The binder covers a helical face of the bacterial restriction system protein Mrr-like N-terminal domain-containing protein, together with the loops beside it. This surface mixes exposed aromatic rings with polar and positively charged side chains.

Target sequence: MPIPDYQTLMLPLLRLAGDAQEHRFRDAVEQLAVEFGISDEERSAMLPSGTAPLFDNRVGWARTYLKQAALIESRKRGVFRITPTGAELLSKNPSPLLSHNLSLP

Starting design, an 84-residue minibinder: MEEERDRRERRRAERLARELKELLRREYGDEVEVKVEKDPVTGEWVLRVRYKGRSFVVDLPHGFGVEDIADNAEPYIDEIDEEQ

Folding the sequences together gives this model.
């Protein structure tokens, strides 16, 4: 399976935060790597140009997009937690998130 | 048309590199360098951040500003400091 794009990673990342606890970003990356079966080798060197680490970078953009959509929040660098809006979205058991599905009313 | 779009994307990357460098240097010091690179495989413009002899690449998806880019760069910089 190819490395997921950041849109594909958004819902899994939001679900990970669904326990309403504070999560460290680096821990979330590791958990998602396990979930998607991303090997240490795939995380280390993914493109001939030496552009690495691609997976970690895409999880980072998934986090940023969720933050811009107000589904998660960060009170200090390196950590995040779900917002009430994000928790409400999860309670509806949504399909995989796409950028157009996250528009706010 | 494609050359015009590529020039606009390069100019955007150059602006973001200057802004990112300035922002990161405020927190991490003058050792931070940021260079614009074109990925020879994908053709996309990216930023290479160098810090204390290490480097990593940051993508530049549209719809995000320099503060978002910095948020994605800082964990890697922090990791470099922790390894020192």
């Amino acid at each position: 399976m190819p490395i997921p794009d950041y849109q594909t990673l958004m819902l899994p990342l939001l679900r990970l935060a669904g326990d309403a606890q504070e999560h460290r970003f680096r821990d979330a990356v590791e958990q998602l790597a396990v979930e998607f079966g991303i090997s240490d080798e795939e995380r280390s060197a993914m493109l001939p140009s030496g552009t690495a680490p691609l997976f970690d970078n895409r999880v980072g953009w998934a986090r940023t997009y969720l933050k811009q959509a107000a589904l998660i929040e960060s009170r200090k660098r390196g950590v995040f937690r779900i917002t009430p809006t994000g928790a409400e979205l999860l309670s509806k058991n949504p399909s995989p998130l796409l950028s157009h599905n996250l528009s706010l009313p | 048309m494609e050359e015009e779009r590529d020039r606009r994307e390069r100019r955007r990357a150059e602006r973001l590199a200057r802004e990112l460098k300035e922002l990161l240097r405020r927190e991490y010091g003058d050792e931070v360098e940021v260079k614009v690179e074109k990925d020879p495989v994908t053709g996309e413009w990216v930023l290479r951040v160098r810090y204390k002899g290490r480097s990593f690449v940051v993508d530049l998806p549209h719809g995000f500003g320099v503060e978002d880019i910095a948020d994605n760069a800082e964990p890697y910089i922090d990791e470099i400091d922790e390894e020192q």

All structures and binding outcomes here are computer predictions, not measurements. Each trial edits the working design, the best so far, and is compared with it. Edits are carried forward only where stated.

## Trial 1

F64L, D71N, Y76L and E79D are made together. Binder Phe64 lies against target Trp61, Thr64, Tyr65 and Gln68, Asp71 pairs with target Lys67, Tyr76 covers target Pro53 and Asp56, and Glu79 grazes target Arg26. Assessed for binding, the variant is predicted to bind less strongly than the working design. It has no reliable placement, possibly because aromatic surface and a salt bridge are removed at once.

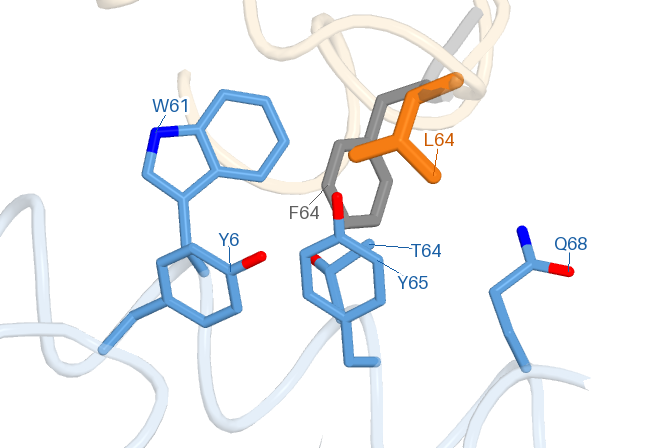
F64L near target Trp61 and Tyr65, with the old side chain gray, the new one orange and target residues blue. Only one of the repeated predictions is pictured each time, with dashes for its possible hydrogen bonds; a bond that most other predictions lack is treated as absent in the text.

## Trial 2

E27H and Y28F alter the binder's polar contacts with target Arg77, while D68Q and N72D alter helix residues that hydrogen-bond to target Gln68 and Thr64, respectively. The set amounts to a predicted downgrade to binding. No dependable complex emerges, so disrupted polar pairing is only a possible cause.

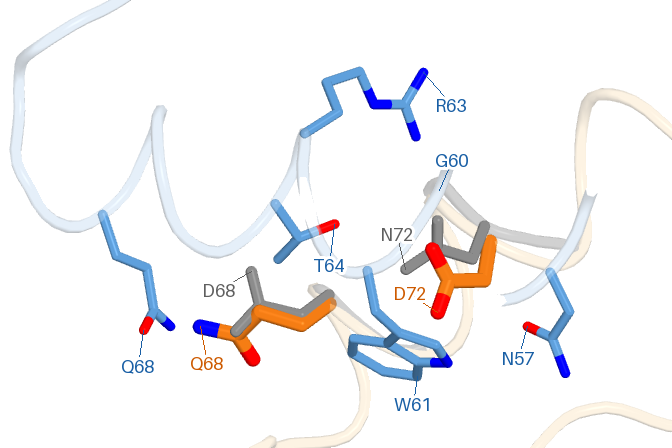
N72D and D68Q, laid onto the earlier pose, near target Trp61, Thr64 and Gln68.

## Trial 3

The edits are D59N, P61A, I69E and Y76I. Binder Asp59 hydrogen-bonds to target Asn57, Pro61 and Ile69 touch target Trp61, and Tyr76 rests on target Pro53 and Asp56. Put simply, the binder is expected to stick less tightly. Its position is uncertain, though a carboxylate beside the tryptophan ring may be part of the cost.

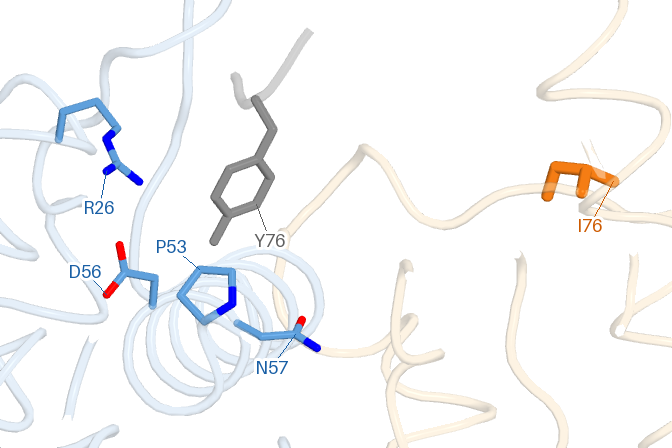
Y76I, laid onto the earlier pose, near target Pro53 and Asp56.

## Trial 4

D39S, D71K and E74Y replace acidic binder residues that engage target Ser49, Lys67 and Arg77, respectively. Where these edits are made, modelled affinity slips. The new contacts are unresolved, but repulsion between binder Lys71 and target Lys67 could contribute.

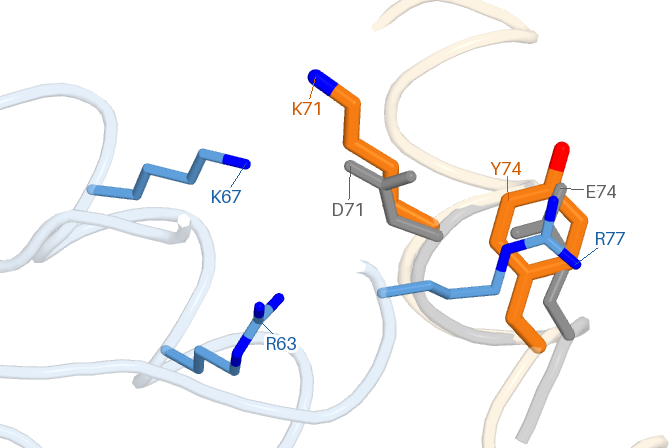
D71K and E74Y near target Arg63, Lys67 and Arg77.

## Trial 5

E27D shortens the salt-bridge partner of target Arg77, while F64A, D68F and I69V change residues gathered over target Trp61, Thr64 and Gln68. Computed affinity following these edits turns out lower. The variant finds no clear binding position; losing the broad contact of binder Phe64 is one plausible reason.

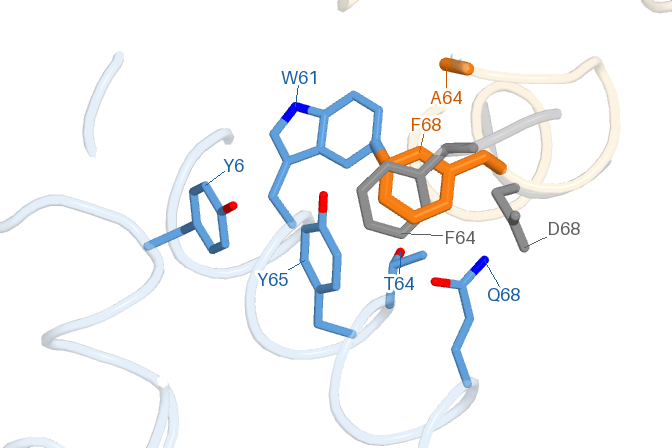
D68F and F64A near target Trp61, Thr64, Tyr65 and Gln68.

## Trial 6

V57A, D59L, I69V and Y76F come together. Binder Val57 touches target Thr51, Asp59 hydrogen-bonds to target Asn57, Ile69 meets target Trp61, and Tyr76 covers target Pro53 and Asp56. This variant is predicted to bind far more strongly than the working design, and all four edits are carried forward.

Binder Ala57 now pairs backbone to backbone with target Thr51, and Leu59 lies against target Asn57, with backbone hydrogen bonds to that residue and target Trp61. Binder Val69 and Phe76 keep their predecessors' partners. A smaller side chain at 57 and an uncharged one at 59 may let the strand edge settle closer, although no edit is isolated.

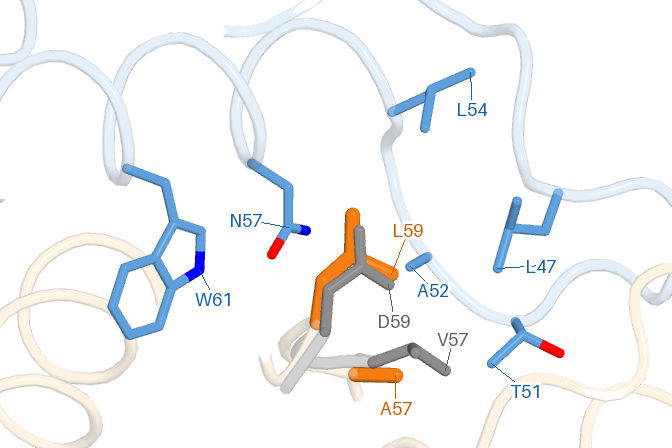
D59L and V57A near target Thr51, Leu54, Asn57 and Trp61.

## Trial 7

E37V replaces a glutamate on the binder's first strand that only brushes target Thr51. It counts as a downgrade to predicted binding. Binder Val37 meets target Ser49 and Asp39 reaches target Pro48, but Leu59 loses its backbone hydrogen bond to target Asn57. The added packing apparently does not repay that loss.

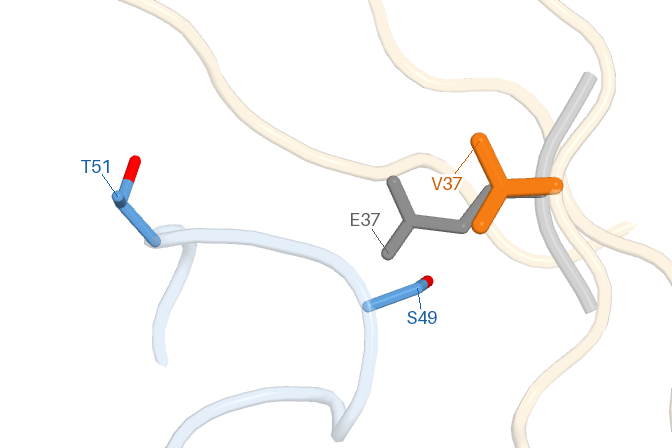
E37V near target Ser49 and Thr51.

## Trial 8

E74Y changes a glutamate on the binder's second helix that, in the working design, leans on target Arg77 without a salt bridge. In short, the edit is expected to make the binder stick more tightly, and it is kept. Binder Tyr74 still meets the arginine, while Pro75 gains a backbone hydrogen bond to target Arg26 and Phe76 reaches target Asn57. An aromatic ring probably suits arginine's flat, positive end group.

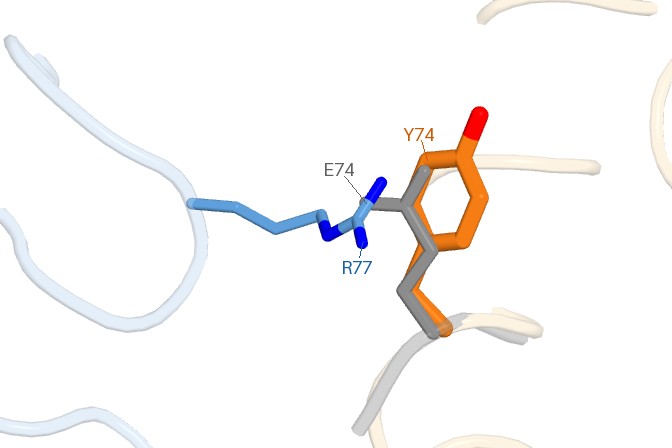
E74Y beside target Arg77.

## Trial 9

The edits are F56L, V58D, P61G and F76L. Binder Phe56 and Val58, on the third strand, scarcely reach the target; Pro61 touches target Tyr6 and Trp61, and Phe76 touches target Asp56 and Asn57. With these edits, predicted affinity falls sharply. No trustworthy placement remains, perhaps because a new charge and a flexible glycine unsettle the strand and adjoining loop.

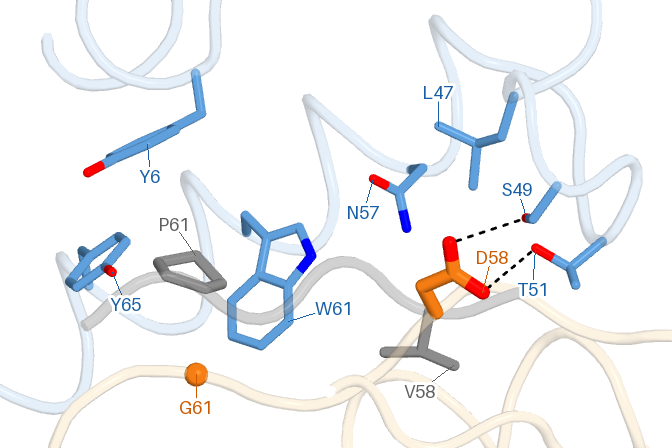
V58D and P61G near target Tyr6, Asn57 and Trp61.

## Trial 10

D39N and V41A change residues with little target contact, while L59F and F76N change residues lying against target Asn57. Modelled affinity turns out lower. Binder Phe59 spreads onto target Leu47 and Leu54 but lacks leucine's backbone hydrogen bonds, and Asn76 only skims target Ala52. Extra bulk at 59 seems not to offset the lost bonds and the missing ring at 76.

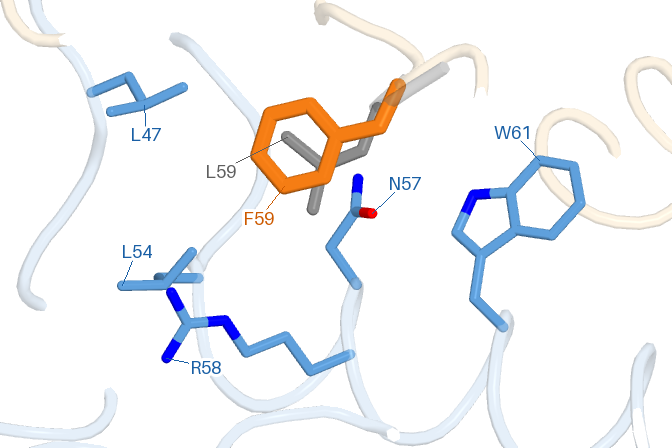
L59F near target Leu47, Leu54 and Asn57.

## Trial 11

D39L, W45Y and S55T each alter a binder strand. Asp39 grazes target Leu47, and binder Trp45 and Ser55 have no lasting target contact. On assessment, the variant is predicted to bind more strongly than the working design, which it replaces. Binder Leu39 now rests on target Leu47, Thr55 brushes the target loop around Gly50, and Tyr45 still has no steady partner. The leucine pairing is a plausible source of the gain, but the edits are not tested separately.

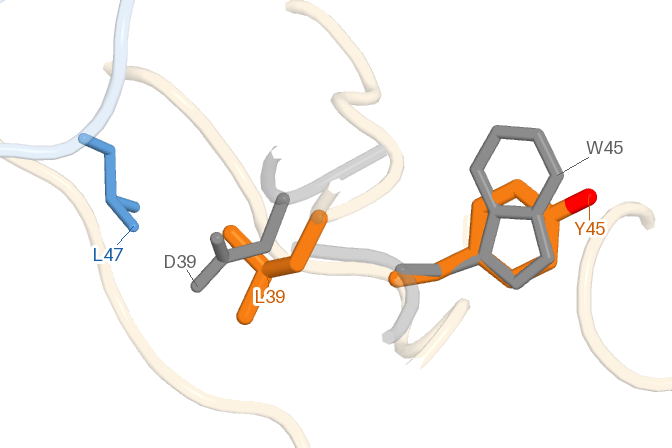
D39L and W45Y with target Leu47.

## Trial 12

E27R, E37K, L59G and D71N are combined. Binder Glu27 and Asp71 form salt bridges with target Arg77 and Lys67, Glu37 hydrogen-bonds to target Ser49, and Leu59 sits against target Leu54 and Asn57. The combination is a large downgrade to computed binding. The binder cannot be placed with confidence, which may reflect both lost charge pairing and lost leucine packing.

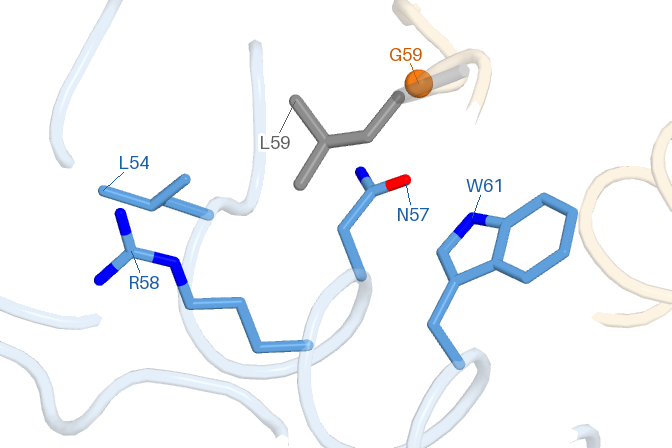
L59G, laid onto the earlier pose, near target Leu54, Asn57 and Trp61.

## Trial 13

The edits are E27G, A57K and F64M. Binder Glu27 pairs with target Arg77, Ala57 has a backbone hydrogen bond to target Asn57, and Phe64 covers the patch around target Trp61 and Tyr65. Put simply, the binder is predicted to stick far less tightly. Binder Lys57 and Met64 retain those contacts, but Gly27 loses the salt bridge, and contacts with target Pro48, Ser49 and Arg26 drop away elsewhere. These losses may matter, though no single edit can be blamed.

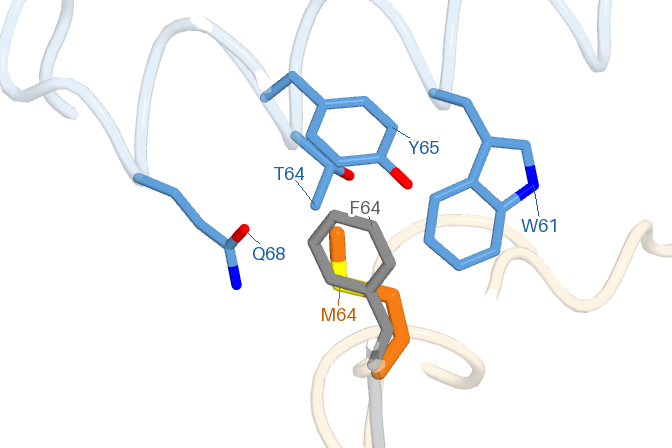
F64M near target Trp61, Thr64, Tyr65 and Gln68.

## Trial 14

N72S shortens a binder helix residue that nestles against target Gly60 and Trp61, hydrogen-bonding to the latter's backbone and to target Thr64. Where this edit is made, computed affinity drops steeply. Binder Ser72 still engages target Trp61 but misses Gly60 and Thr64, and contacts with the target loop from Leu47 to Ser49 are lost. Although binder Asp71 gains polar contacts, asparagine's reach and amide group appear important for seating the binder.

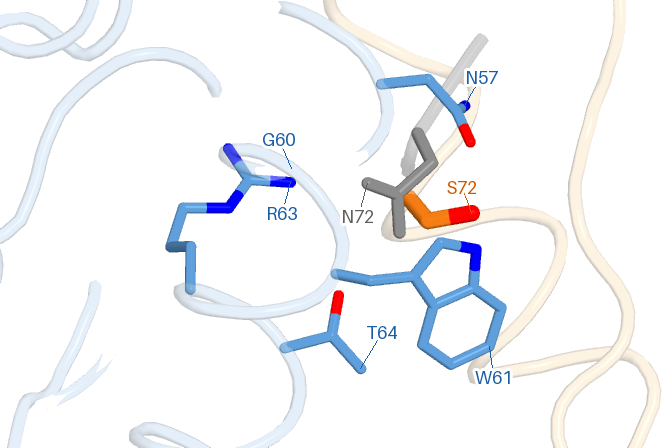
N72S near target Gly60, Trp61 and Thr64.

## Trial 15

E37L and T55N change residues beside target Ser49, Y74A removes the ring against target Arg77, and E82A removes the salt-bridge partner of target Arg26. Predicted affinity turns out much lower. Binder Leu37 and Ala82 have no stable contacts, while Ala74 still touches target Arg77, which now pairs with binder Asp71. Weaker anchoring at several edges of the interface probably adds up.

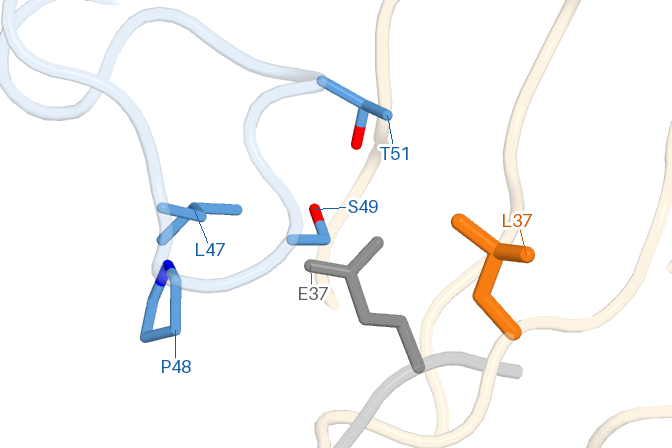
E37L near target Leu47, Pro48 and Ser49.

## Trial 16

The edits are L59P, F76V and E82D. Binder Leu59 has backbone hydrogen bonds to target Asn57 and Trp61, Phe76 covers target Pro53, Asp56 and Asn57, and Glu82 pairs with target Arg26. The variant is expected to bind far less strongly than the working design. The binder shifts: its Asp82 keeps the salt bridge, but Val76 loses contact and Pro59 merely rests on target Trp61. Proline's constrained backbone, which lacks an amide hydrogen, and valine's short reach may both contribute.

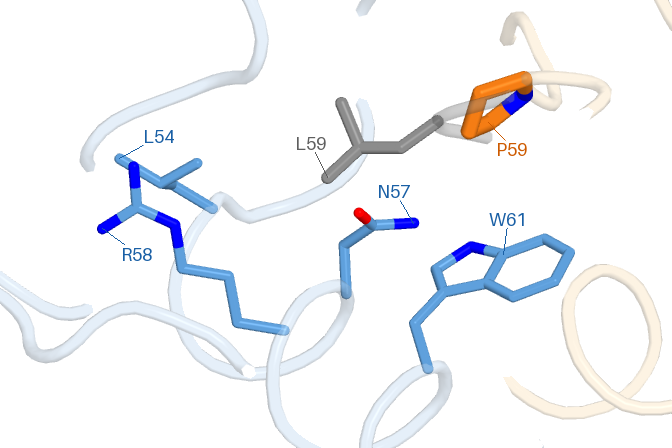
L59P near target Leu54, Asn57 and Trp61.

## Trial 17

F64I and V69L change residues touching target Trp61, and F76S removes the ring over target Pro53, Asp56 and Asn57. Together they are a large predicted downgrade to binding. Binder Ile64 and Leu69 still meet the tryptophan, but Ile64 misses target Thr64 and Gln68, and Ser76 only grazes target Ala52. New backbone hydrogen bonds from binder His62 and Gly63 seem insufficient to replace the aromatic packing.

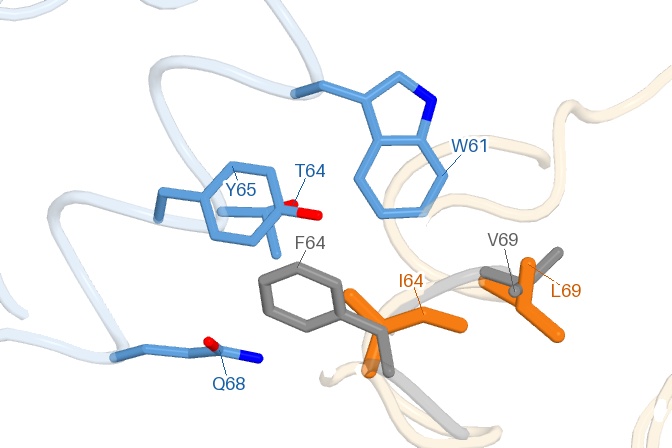
F64I and V69L near target Trp61, Thr64, Tyr65 and Gln68.

## Final design

The best design comes from trial 11 and carries D39L, W45Y, S55T, V57A, D59L, I69V, E74Y and Y76F. Its interface is modelled with confidence, and it is predicted to bind far better than the starting design.

Final sequence: MEEERDRRERRRAERLARELKELLRREYGDEVEVKVEKLPVTGEYVLRVRYKGRTFAVLLPHGFGVEDVADNAYPFIDEIDEEQ

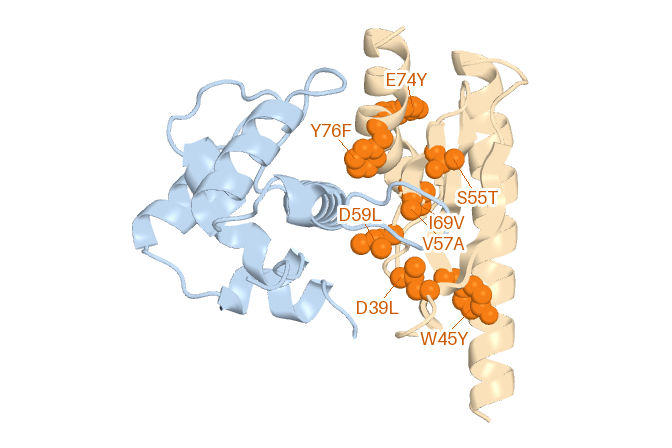
The final complex, with the target pale blue, the binder pale orange and side chains that differ from the start as orange spheres.

## What the target wants

The predictions favor a binder that surrounds target Trp61 with nonpolar residues, here Pro61, Phe64 and Val69, and keeps Asn72 against target Gly60 and Thor64. They also favor a strand edge that hydrogen-bonds to target Asn57, achieved with alanine at binder position 57 and leucine at 59. Aromatic rings suit binder positions 74 and 76, facing target Arg77 and Pro53, and leucine at 39 suits target Leu47. At the rim, binder Glu27, Asp71 and Glu82 complement target Arg77, Lys67 and Arg26, while binder Glu37 hydrogen-bonds to target Ser49.

Single edits support binder Asn72, Tyr74 and Glu37; the other preferences are inferred from combined edits. The predictions disfavor serine at binder position 72, aliphatic residues at 37, glycine or proline at 59, loss of the rings at 64 and 76, and removal or reversal of the acidic rim charges.